# A nanobody against a bacterial PIN domain

We start with a nanobody and its target, a bacterial PIN domain-containing protein.

The target: MRILFDTNVLLDALLARAPHQHNAVRLLDAVETGRLEGCLAATTLTTLAYFLERAYGPAQTRDDLAHLLRRFEVLPVTRQTIEAALGAGWKDFEDAVLHEAARLADADSLVTRNAPDFRAATLSVYTPAELLAALA

The starting nanobody: QVQLQESGGGLVQPGGSLRLSCAASGLTSSIRFSSWYRQAPGKERELVATTSGGGTLIQYADSVKGRFTISRDNAKNTVSLQMNSLKPEDTAVYYCNLILWFSPEGLEYWGQGTQVTVSS

In silico complex, binder last:
């Protein structure tokens, strides 16, 4: 099952954002051990770099990103992706881009801690807790 | 095999202090986060304090800010929790948690727990 990770789920894990960090780390553990096939949009990597560099500096950031690349499939964000996201008419353009990147790559679902932000999604949407329960 | 050993728990009066220690062995990769969690009877396990592997990020639960201090000794692979001004509400089993990168057995490791009891 190929799951696109919302950027905030990765930030929760990597920035230790309580109370969300624990479930986010358990999902990363599922990806690490092969219980889950993790995907992330190419634009998520640049957003992660921005926040992680401010928190930890460039050396730790490079290590974190390299680790993610070893375990996650990186989904393209192309002109087609952007045109599809613009046409979808979502309030949050970044969320629309994430959704359309997942849809165009035939991912099965998304995971986000704020499912209302994805209420217009055509793919299945899990919270971290819901996805962990489904893996059990 | 990564193994964590907590120590330093016990019985203490309100207002007292304890220092918990967690020694890690069998590490084959770098530590990304070291944390202390606690679980009181009938409650969910909750985060108490976290520090990053390089020490650049330190976070505390609101309920312990100003009273507890997390610290690391990287040379000894030890994480500690200094607990001051202890209250009955701090009574719980305290667990050491490590998050590692590049571990084929998984990212997250837990100790067995050490009991802290704050009672007059």
């Amino acid at each position: 099952m190929r799951i696109l990770f919302d950027t905030n789920v990765l930030l929760d894990a990597l920035l230790a954002r309580a109370p969300h960090q624990h479930n986010a780390v358990r999902l990363l553990d599922a990806v690490e051990t092969g219980r889950l096939e993790g995907c992330l949009a190419a634009t998520t990597l640049t957003t992660l770099a921005y926040f992680l560099e401010r928190a930890y500096g460039p050396a730790q950031t490079r290590d974190d990103l390299a680790h993610l690349l070893r375990r996650f499939e990186v989904l393209p964000v192309t002109r087609q992706t952007i045109e599809a996201a613009l046409g979808a008419g979502w309030k949050d353009f970044e969320d629309a881009v994430l959704h359309e990147a997942a849809r165009l790559a035939d991912a099965d679902s998304l995971v986000t801690r704020n499912a209302p932000d994805f209420r217009a999604a055509t793919l299945s949407v899990y919270t971290p807790a819901e996805l962990l329960a489904a893996l059990a | 095999q990564v193994q964590l050993q907590e120590s330093g728990g016990g019985l203490v009066q309100p207002g007292g202090s304890l220092r918990l220690s967690c020694a890690a062995s069998g590490l084959t990769s770098s530590i990304r986060f070291s944390s202390w969690y606690r679980q009181a009877p009938g409650k969910e396990r909750e985060l108490v304090a976290t520090t990053s592997g390089g020490g650049t990020l330190i976070q505390y639960a609101d309920s312990v800010k100003g009273r507890f201090t997390i610290s690391r000794d990287n040379a000894k692979n030890t994480v500690s929790l200094q607990m001051n001004s202890l209250k009955p509400e701090d009574t719980a089993v305290y667990y050491c948690n490590l998050i590692l990168w590049f571990s084929p057995e998984g990212l997250e490791y837990w100790g067995q727990g050490t009991q802290v009891t704050v009672s007059s």

Numbering runs sequentially along each chain and follows no antibody scheme. Every structure here, and every gain, loss or tie, is computed rather than measured.

The nanobody sits on a mostly helical surface. Its Arg32 and Phe33, in CDR1, and Ser52 and Leu57, in CDR2, gather around target Tyr56. In CDR3, Trp101 and Phe102 lie against target His67, while Ile99, Leu107 and Glu108 follow the target helix from His22 to Glu32.

Each mutant is built on, and compared with, the best design so far, which we call the reference. At first, that is the starting design.

## The loops around target Tyr56 and Val25

We begin with L57S. In the reference, binder Leu57 rests against the ring of target Tyr56. The swap is predicted to destabilize the complex severely. No reliable pose emerges, so we have no new contacts to read, but serine is probably too small and polar to cover that ring.

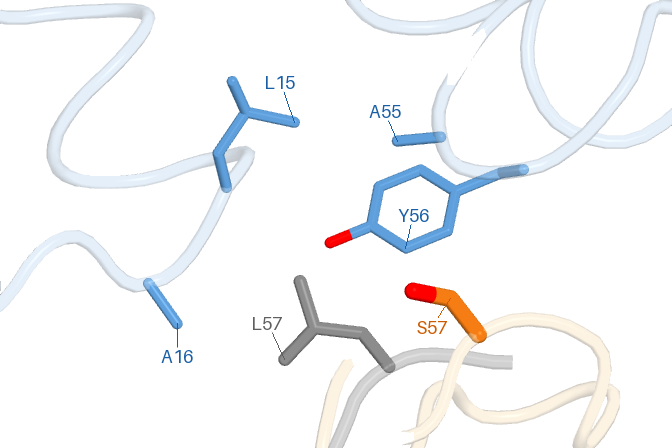
The L57S swap, with the old side chain in gray, the new one in orange, and target Leu15, Ala16, Ala55 and Tyr56 in blue. Here and below, any dashes link polar atoms that lie close in one sampled model; the text follows the consensus of the predictions, so the two can differ.

L57F/F102R changes the same leucine along with binder Phe102, which lies against target His67 and Arg70. This mutant comes out far behind in the prediction and cannot be placed with confidence. The new ring may fit poorly, or the new arginine may be repelled by target Arg70; we cannot separate the two.

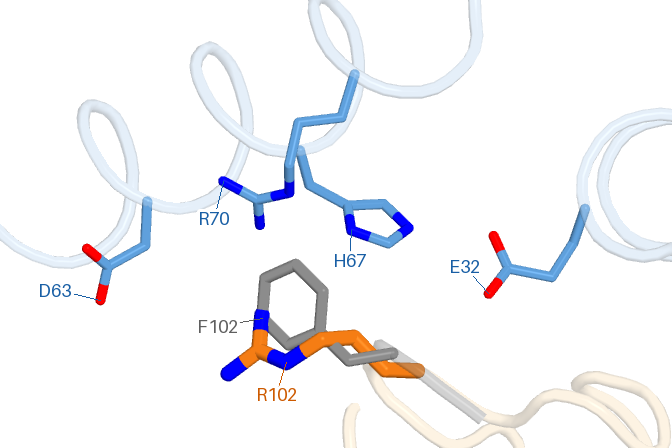
The F102R swap, with target Glu32, Asp63, His67 and Arg70.

Now take R32N/E105D. Binder Arg32 forms a salt bridge with target Asp64, hydrogen-bonds to the backbone of target Leu14, and touches target Tyr56 and Gln60. Binder Glu105 only grazes target Thr33. The mutant is expected to be a much weaker binder, and its pose is uncertain. Losing arginine's reach and charge is a plausible cause, though neither swap is tested alone.

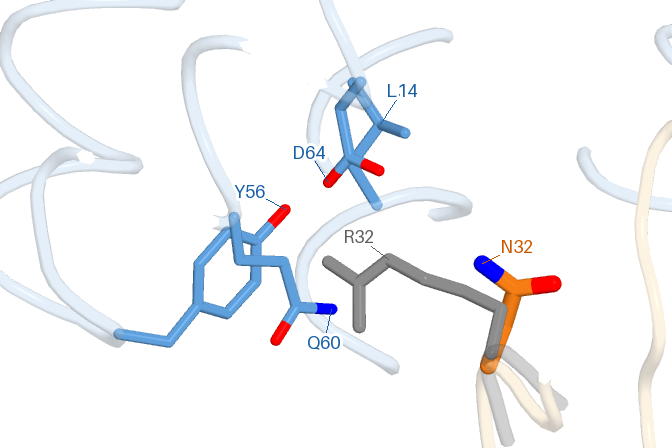
The R32N swap, with target Leu14, Tyr56, Gln60 and Asp64.

I99K replaces the CDR3 isoleucine that meets target Val25. It is predicted to weaken binding. The nanobody adopts a different pose, in which the lysine has no lasting contact with the target. A valine offers a charged group nothing in exchange for its water, so this spot probably calls for a nonpolar side chain.

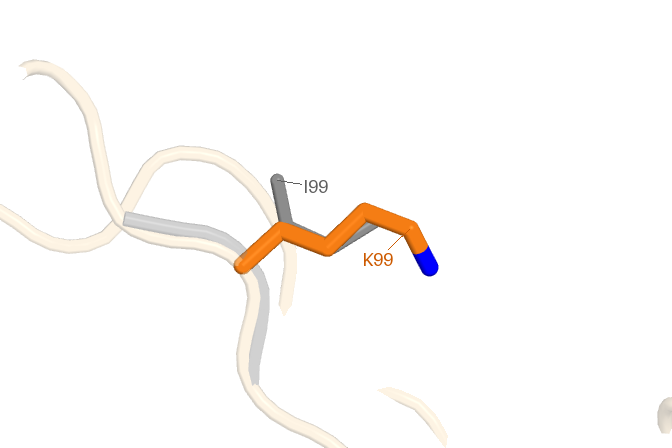
The I99K swap, with the old binder laid onto the new pose and no target residue near enough to draw.

F33V/S52N alters two binder residues that touch target Tyr56, with Phe33 also covering target Leu14 and Ala16. The pair is predicted to destabilize the complex greatly, leaving no trustworthy pose. Valine may be too short to span that nonpolar patch, but the asparagine could also contribute.

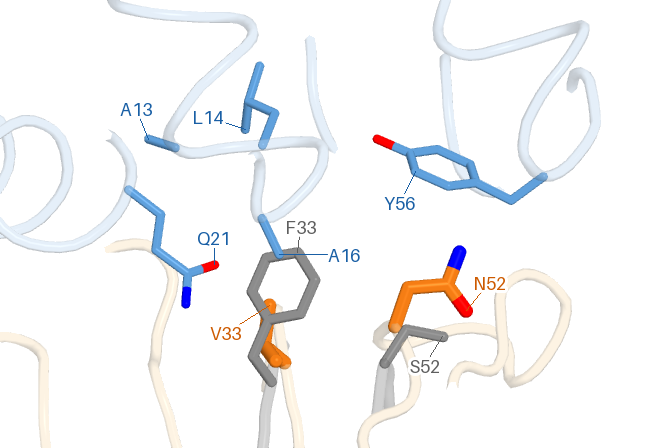
The F33V/S52N swaps, with target Ala13, Leu14, Ala16, Gln21 and Tyr56.

## The surface from target Asp64 to Tyr56

In W101Q/L107F, both swaps are in CDR3. Binder Trp101 touches target Leu14 and His67 and hydrogen-bonds to target Asp64. Binder Leu107 lies along target Leu28, Asp29 and Glu32, with its backbone bonded to that aspartate. The mutant comes out behind in the prediction.

Binder Gln101 now bonds to target Gln60, while Phe107 keeps the leucine's neighbors and adds target Val25, without the backbone bond. New contacts appear elsewhere, but binder Arg32 lets go of target Leu14, Tyr56 and Gln60. Either swap could account for the cost.

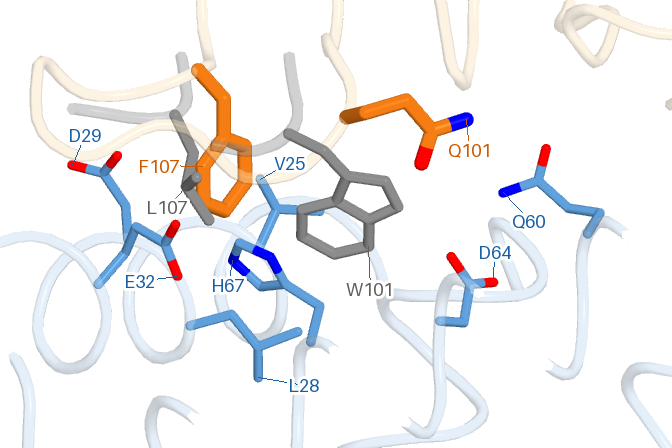
The W101Q/L107F swaps, with target Val25, Leu28, Asp29, Glu32, Gln60, Asp64 and His67.

W101Y changes only the tryptophan, with its links to target Leu14, Asp64 and His67. This mutant is expected to be a weaker binder. The tyrosine leans on target Gln60 instead, and binder Arg32 loses the same contacts as before. Binder Phe102 picks up target Leu28 and Asp64, apparently too little to replace a large ring that also donates a hydrogen bond.

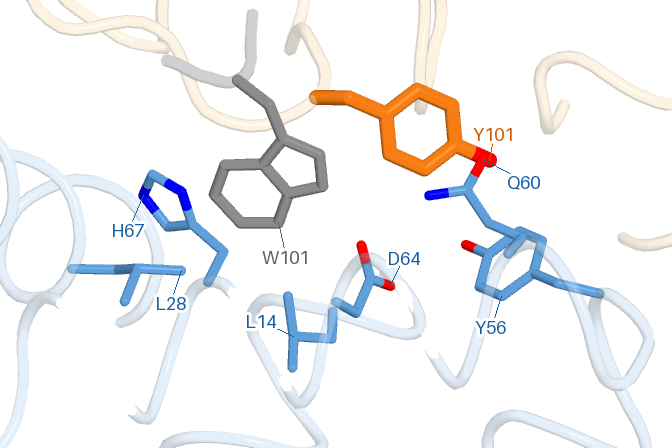
The W101Y swap, with target Leu14, Leu28, Tyr56, Gln60, Asp64 and His67.

With L57Y we return to the binder leucine beside target Tyr56. The swap is predicted to weaken binding sharply, and no dependable pose is found. Since a small polar residue and a large aromatic one each fare badly alone, the site seems to need something close to leucine's size and shape.

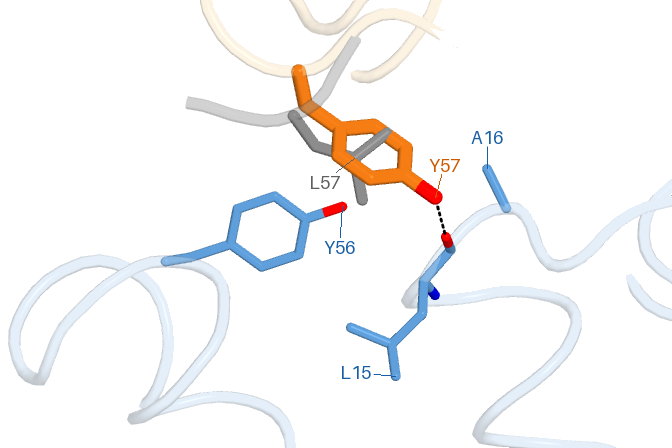
The L57Y swap, with target Leu15, Ala16 and Tyr56.

R32Y puts a ring in place of the arginine that pairs with target Asp64 and bonds to the backbone of target Leu14. It comes out about level in the prediction, so the reference stays. The tyrosine hydrogen-bonds to target Asp64 and lies against target Leu14 and Tyr56, while other contacts come and go. Charge therefore looks dispensable here, provided the side chain can still reach these partners.

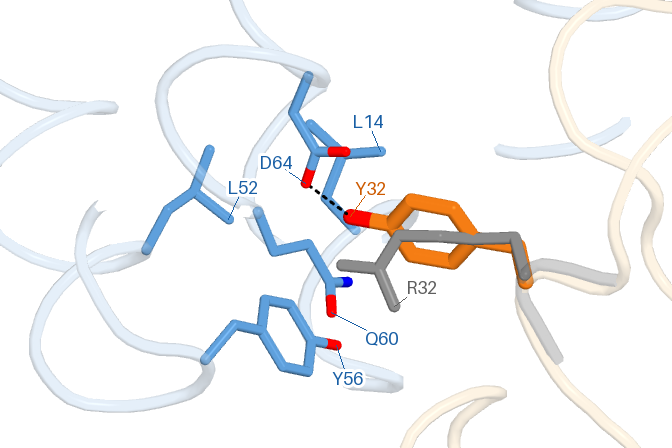
The R32Y swap, with target Leu14, Leu52, Tyr56, Gln60 and Asp64.

S52N/T56W takes us into CDR2, where Ser52 touches target Tyr56 and binder Thr56 just brushes target Ala55 and Tyr56. The mutant is expected to be a far weaker binder. Both side chains grow, so crowding is possible, but there is no reliable pose to confirm it.

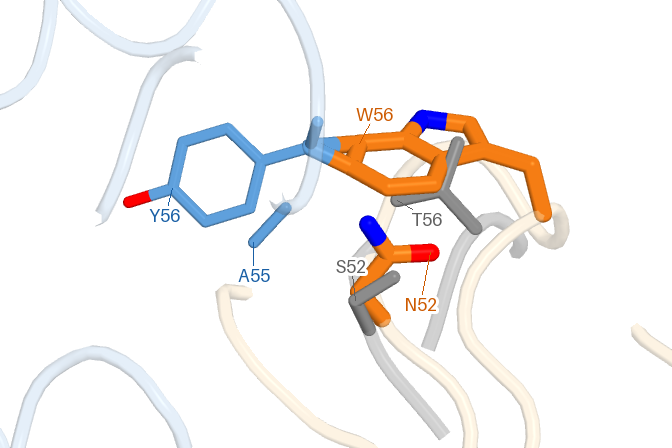
The S52N/T56W swaps, with target Ala55 and Tyr56.

S52R/L57G replaces the serine and the leucine that both rest on target Tyr56. It is predicted to destabilize the complex heavily, again without a convincing pose. Glycine removes the leucine's nonpolar surface and arginine adds bulk and charge, so either could upset this corner.

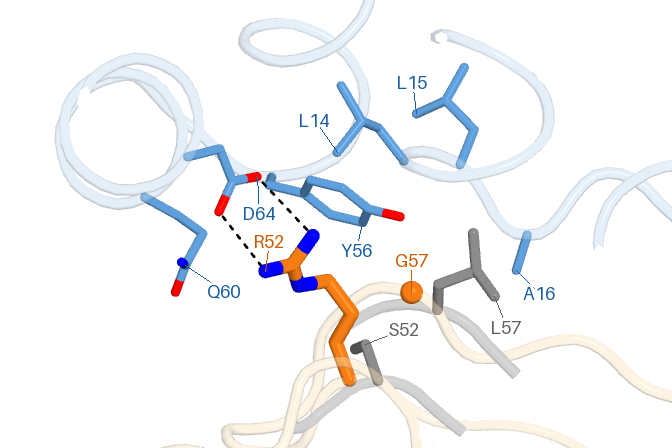
The S52R/L57G swaps, with target Leu14, Leu15, Ala16, Tyr56, Gln60 and Asp64.

## The middle of CDR3, and CDR1

F102L replaces the binder ring that lies against target His67 and Arg70. Predicted binding is essentially unchanged, and the swap is not kept. Leucine meets the same two residues, with some contacts reshuffled elsewhere, which suggests that this particular contact does not need an aromatic ring.

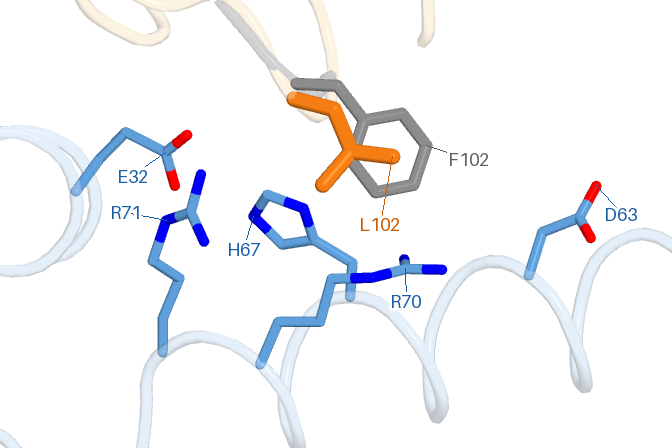
The F102L swap, with target Glu32, Asp63, His67, Arg70 and Arg71.

Next door, S103P changes a serine that only skims target Glu32. The mutant comes out behind in the prediction. Proline skims the same residue, so the contacts do not explain the result. Its rigid ring or its missing backbone NH may suit the loop poorly.

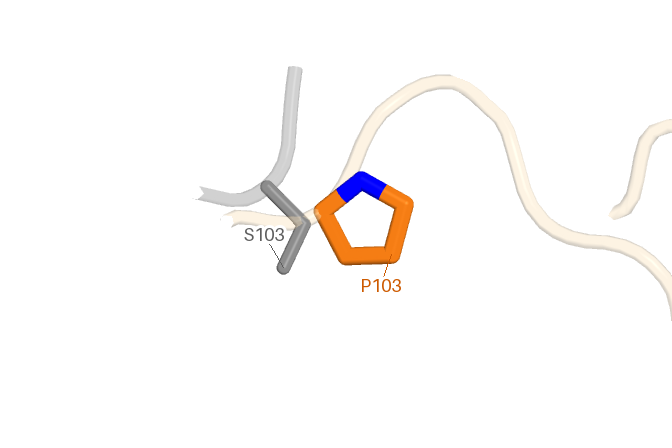
The S103P swap, with no target residue near enough to draw.

F33Y/F102W changes two binder rings: Phe33, against target Leu14, Ala16 and Tyr56, and Phe102, against target His67 and Arg70. The pair is predicted to stabilize the complex, and this mutant becomes the reference.

Binder Tyr33 hydrogen-bonds to the backbone of target Ala13 and stays on target Ala16. Binder Trp102 settles among target Leu14, Leu28, Glu32, His67 and Leu68 and bonds to target Asp64. It thus takes over much of the role of binder Trp101, which now meets target Tyr56 and Gln60 as binder Arg32 leaves them. Both the filled nonpolar patch and the new backbone bond could help, and we cannot divide the credit.

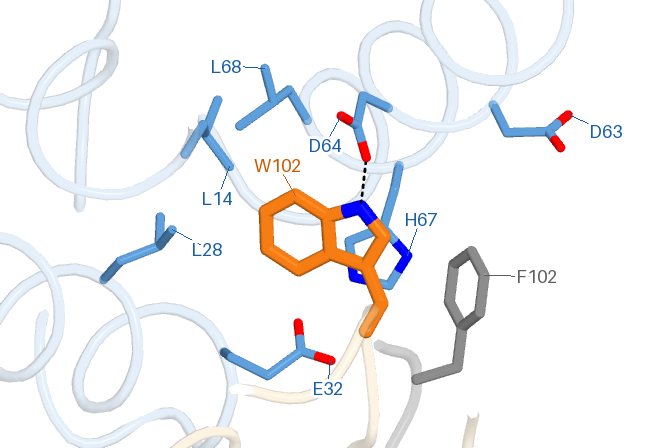
The F102W swap, with target Leu14, Leu28, Glu32, Asp63, Asp64, His67 and Leu68.

On this reference, S29D changes a CDR1 serine that has no regular contact with the target. It is predicted to weaken binding. The aspartate finds no partner either, yet target Glu32 loses its contact with binder Trp102 and its hydrogen bond to the backbone of binder Ser103. The effect looks indirect, and its cause is unclear.

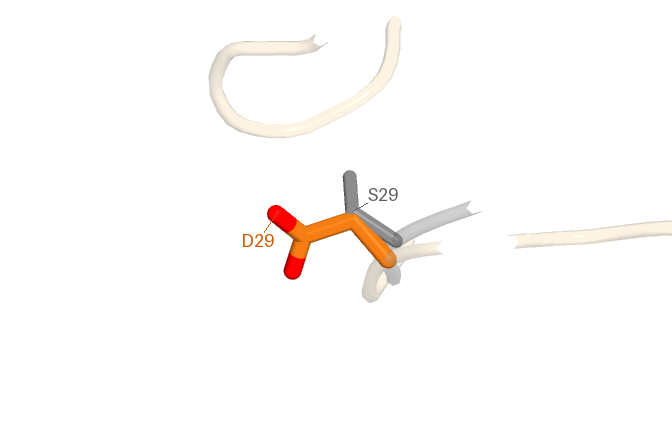
The S29D swap, with no target residue close enough to show.

## CDR3 along the target helices

G106L adds a side chain where the binder's glycine lightly brushes target Asp29 and Thr33. The mutant comes out far behind in the prediction. The leucine does reach target Asp29, but the pose shifts. Binder Tyr33 and Gln59 lose their hydrogen bonds to the target backbone, and binder Trp102 parts from target Glu32. Glycine's small size or flexibility probably lets the whole nanobody seat itself.

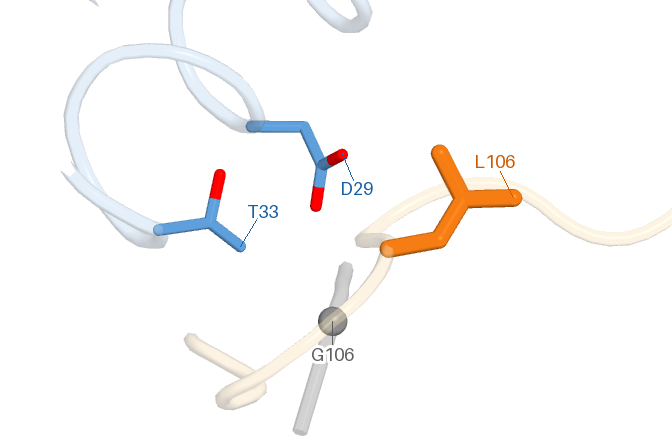
The G106L swap, with target Asp29 and Thr33.

I99V shortens the isoleucine against target Val25 by one carbon. It is predicted to strengthen binding, and it joins F33Y/F102W in the reference. Valine keeps the same contact, and binder Arg32 regains target Tyr56. Unlike the lysine we saw here, valine stays nonpolar, and its smaller size may allow a slightly closer fit.

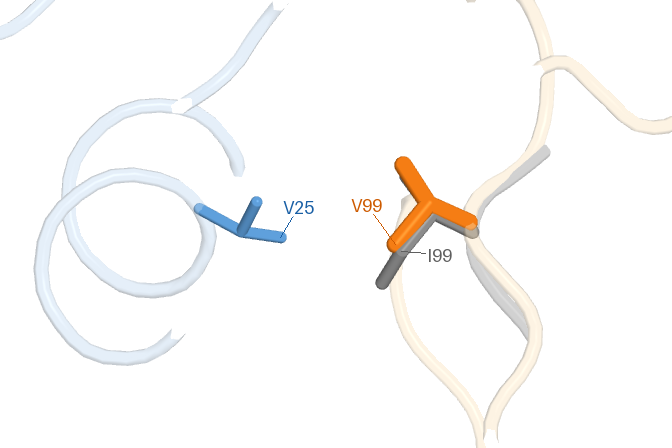
The I99V swap, with target Val25.

W101Q replaces a tryptophan that, in this reference, rests against target Tyr56, Gln60 and Asp64. The mutant is expected to be a stronger binder and becomes the reference. The glutamine only grazes target Gln60, so new contacts do not explain the gain.

Recall that W101Y and W101Q/L107F both fell behind while binder position 102 was still phenylalanine. With Trp102 now serving target Leu14, Asp64 and His67, a second bulky ring may be redundant or even in the way.

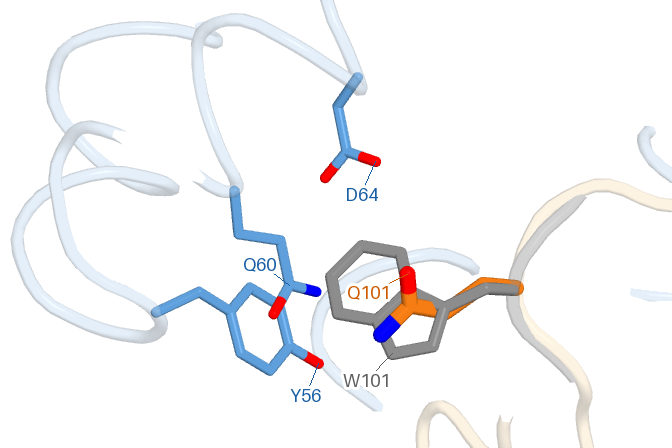
The W101Q swap, with target Tyr56, Gln60 and Asp64.

## The whole interface

The best design overall is F33Y/I99V/W101Q/F102W. It comes out far ahead of the start in the prediction, with a confidently modelled interface.

Its sequence: QVQLQESGGGLVQPGGSLRLSCAASGLTSSIRYSSWYRQAPGKERELVATTSGGGTLIQYADSVKGRFTISRDNAKNTVSLQMNSLKPEDTAVYYCNLVLQWSPEGLEYWGQGTQVTVSS

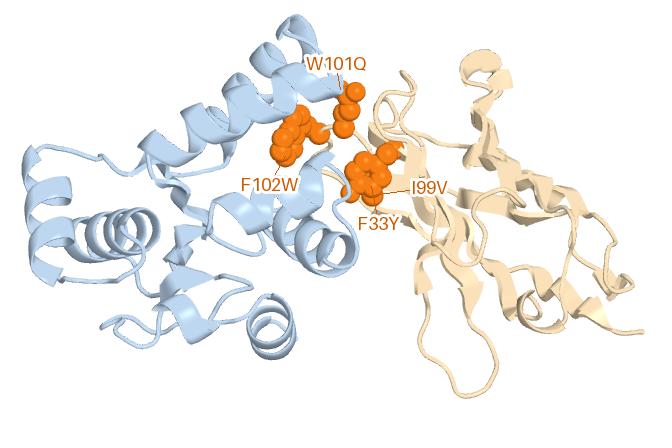
The whole final complex, with the target in pale blue, the binder in pale orange and the F33Y/I99V/W101Q/F102W side chains as orange spheres.

So what does this target want? The predictions favor a tryptophan that covers target Leu14 and His67 and donates a hydrogen bond to target Asp64. From binder position 102 it also reaches target Leu28 and Leu68, and glutamine is then preferred to tryptophan at 101. In CDR1, they favor a long hydrogen-bond donor at 32, where arginine and tyrosine tie in the starting design. The favored combination also has a tyrosine at 33, bonded to the target backbone.

Around that core, the predictions favor leucine at binder position 57 against target Tyr56, a compact nonpolar residue at 99 against target Val25, and glycine at 106. Binder Leu107, Glu108 and Trp110 complete the contact along the target helix from His22 to Glu32.

On the binder, they argue against serine or tyrosine at 57, lysine at 99, aspartate at 29, proline at 103 and leucine at 106. Larger residues at 52 and 56 also look risky, although we see those only in paired swaps.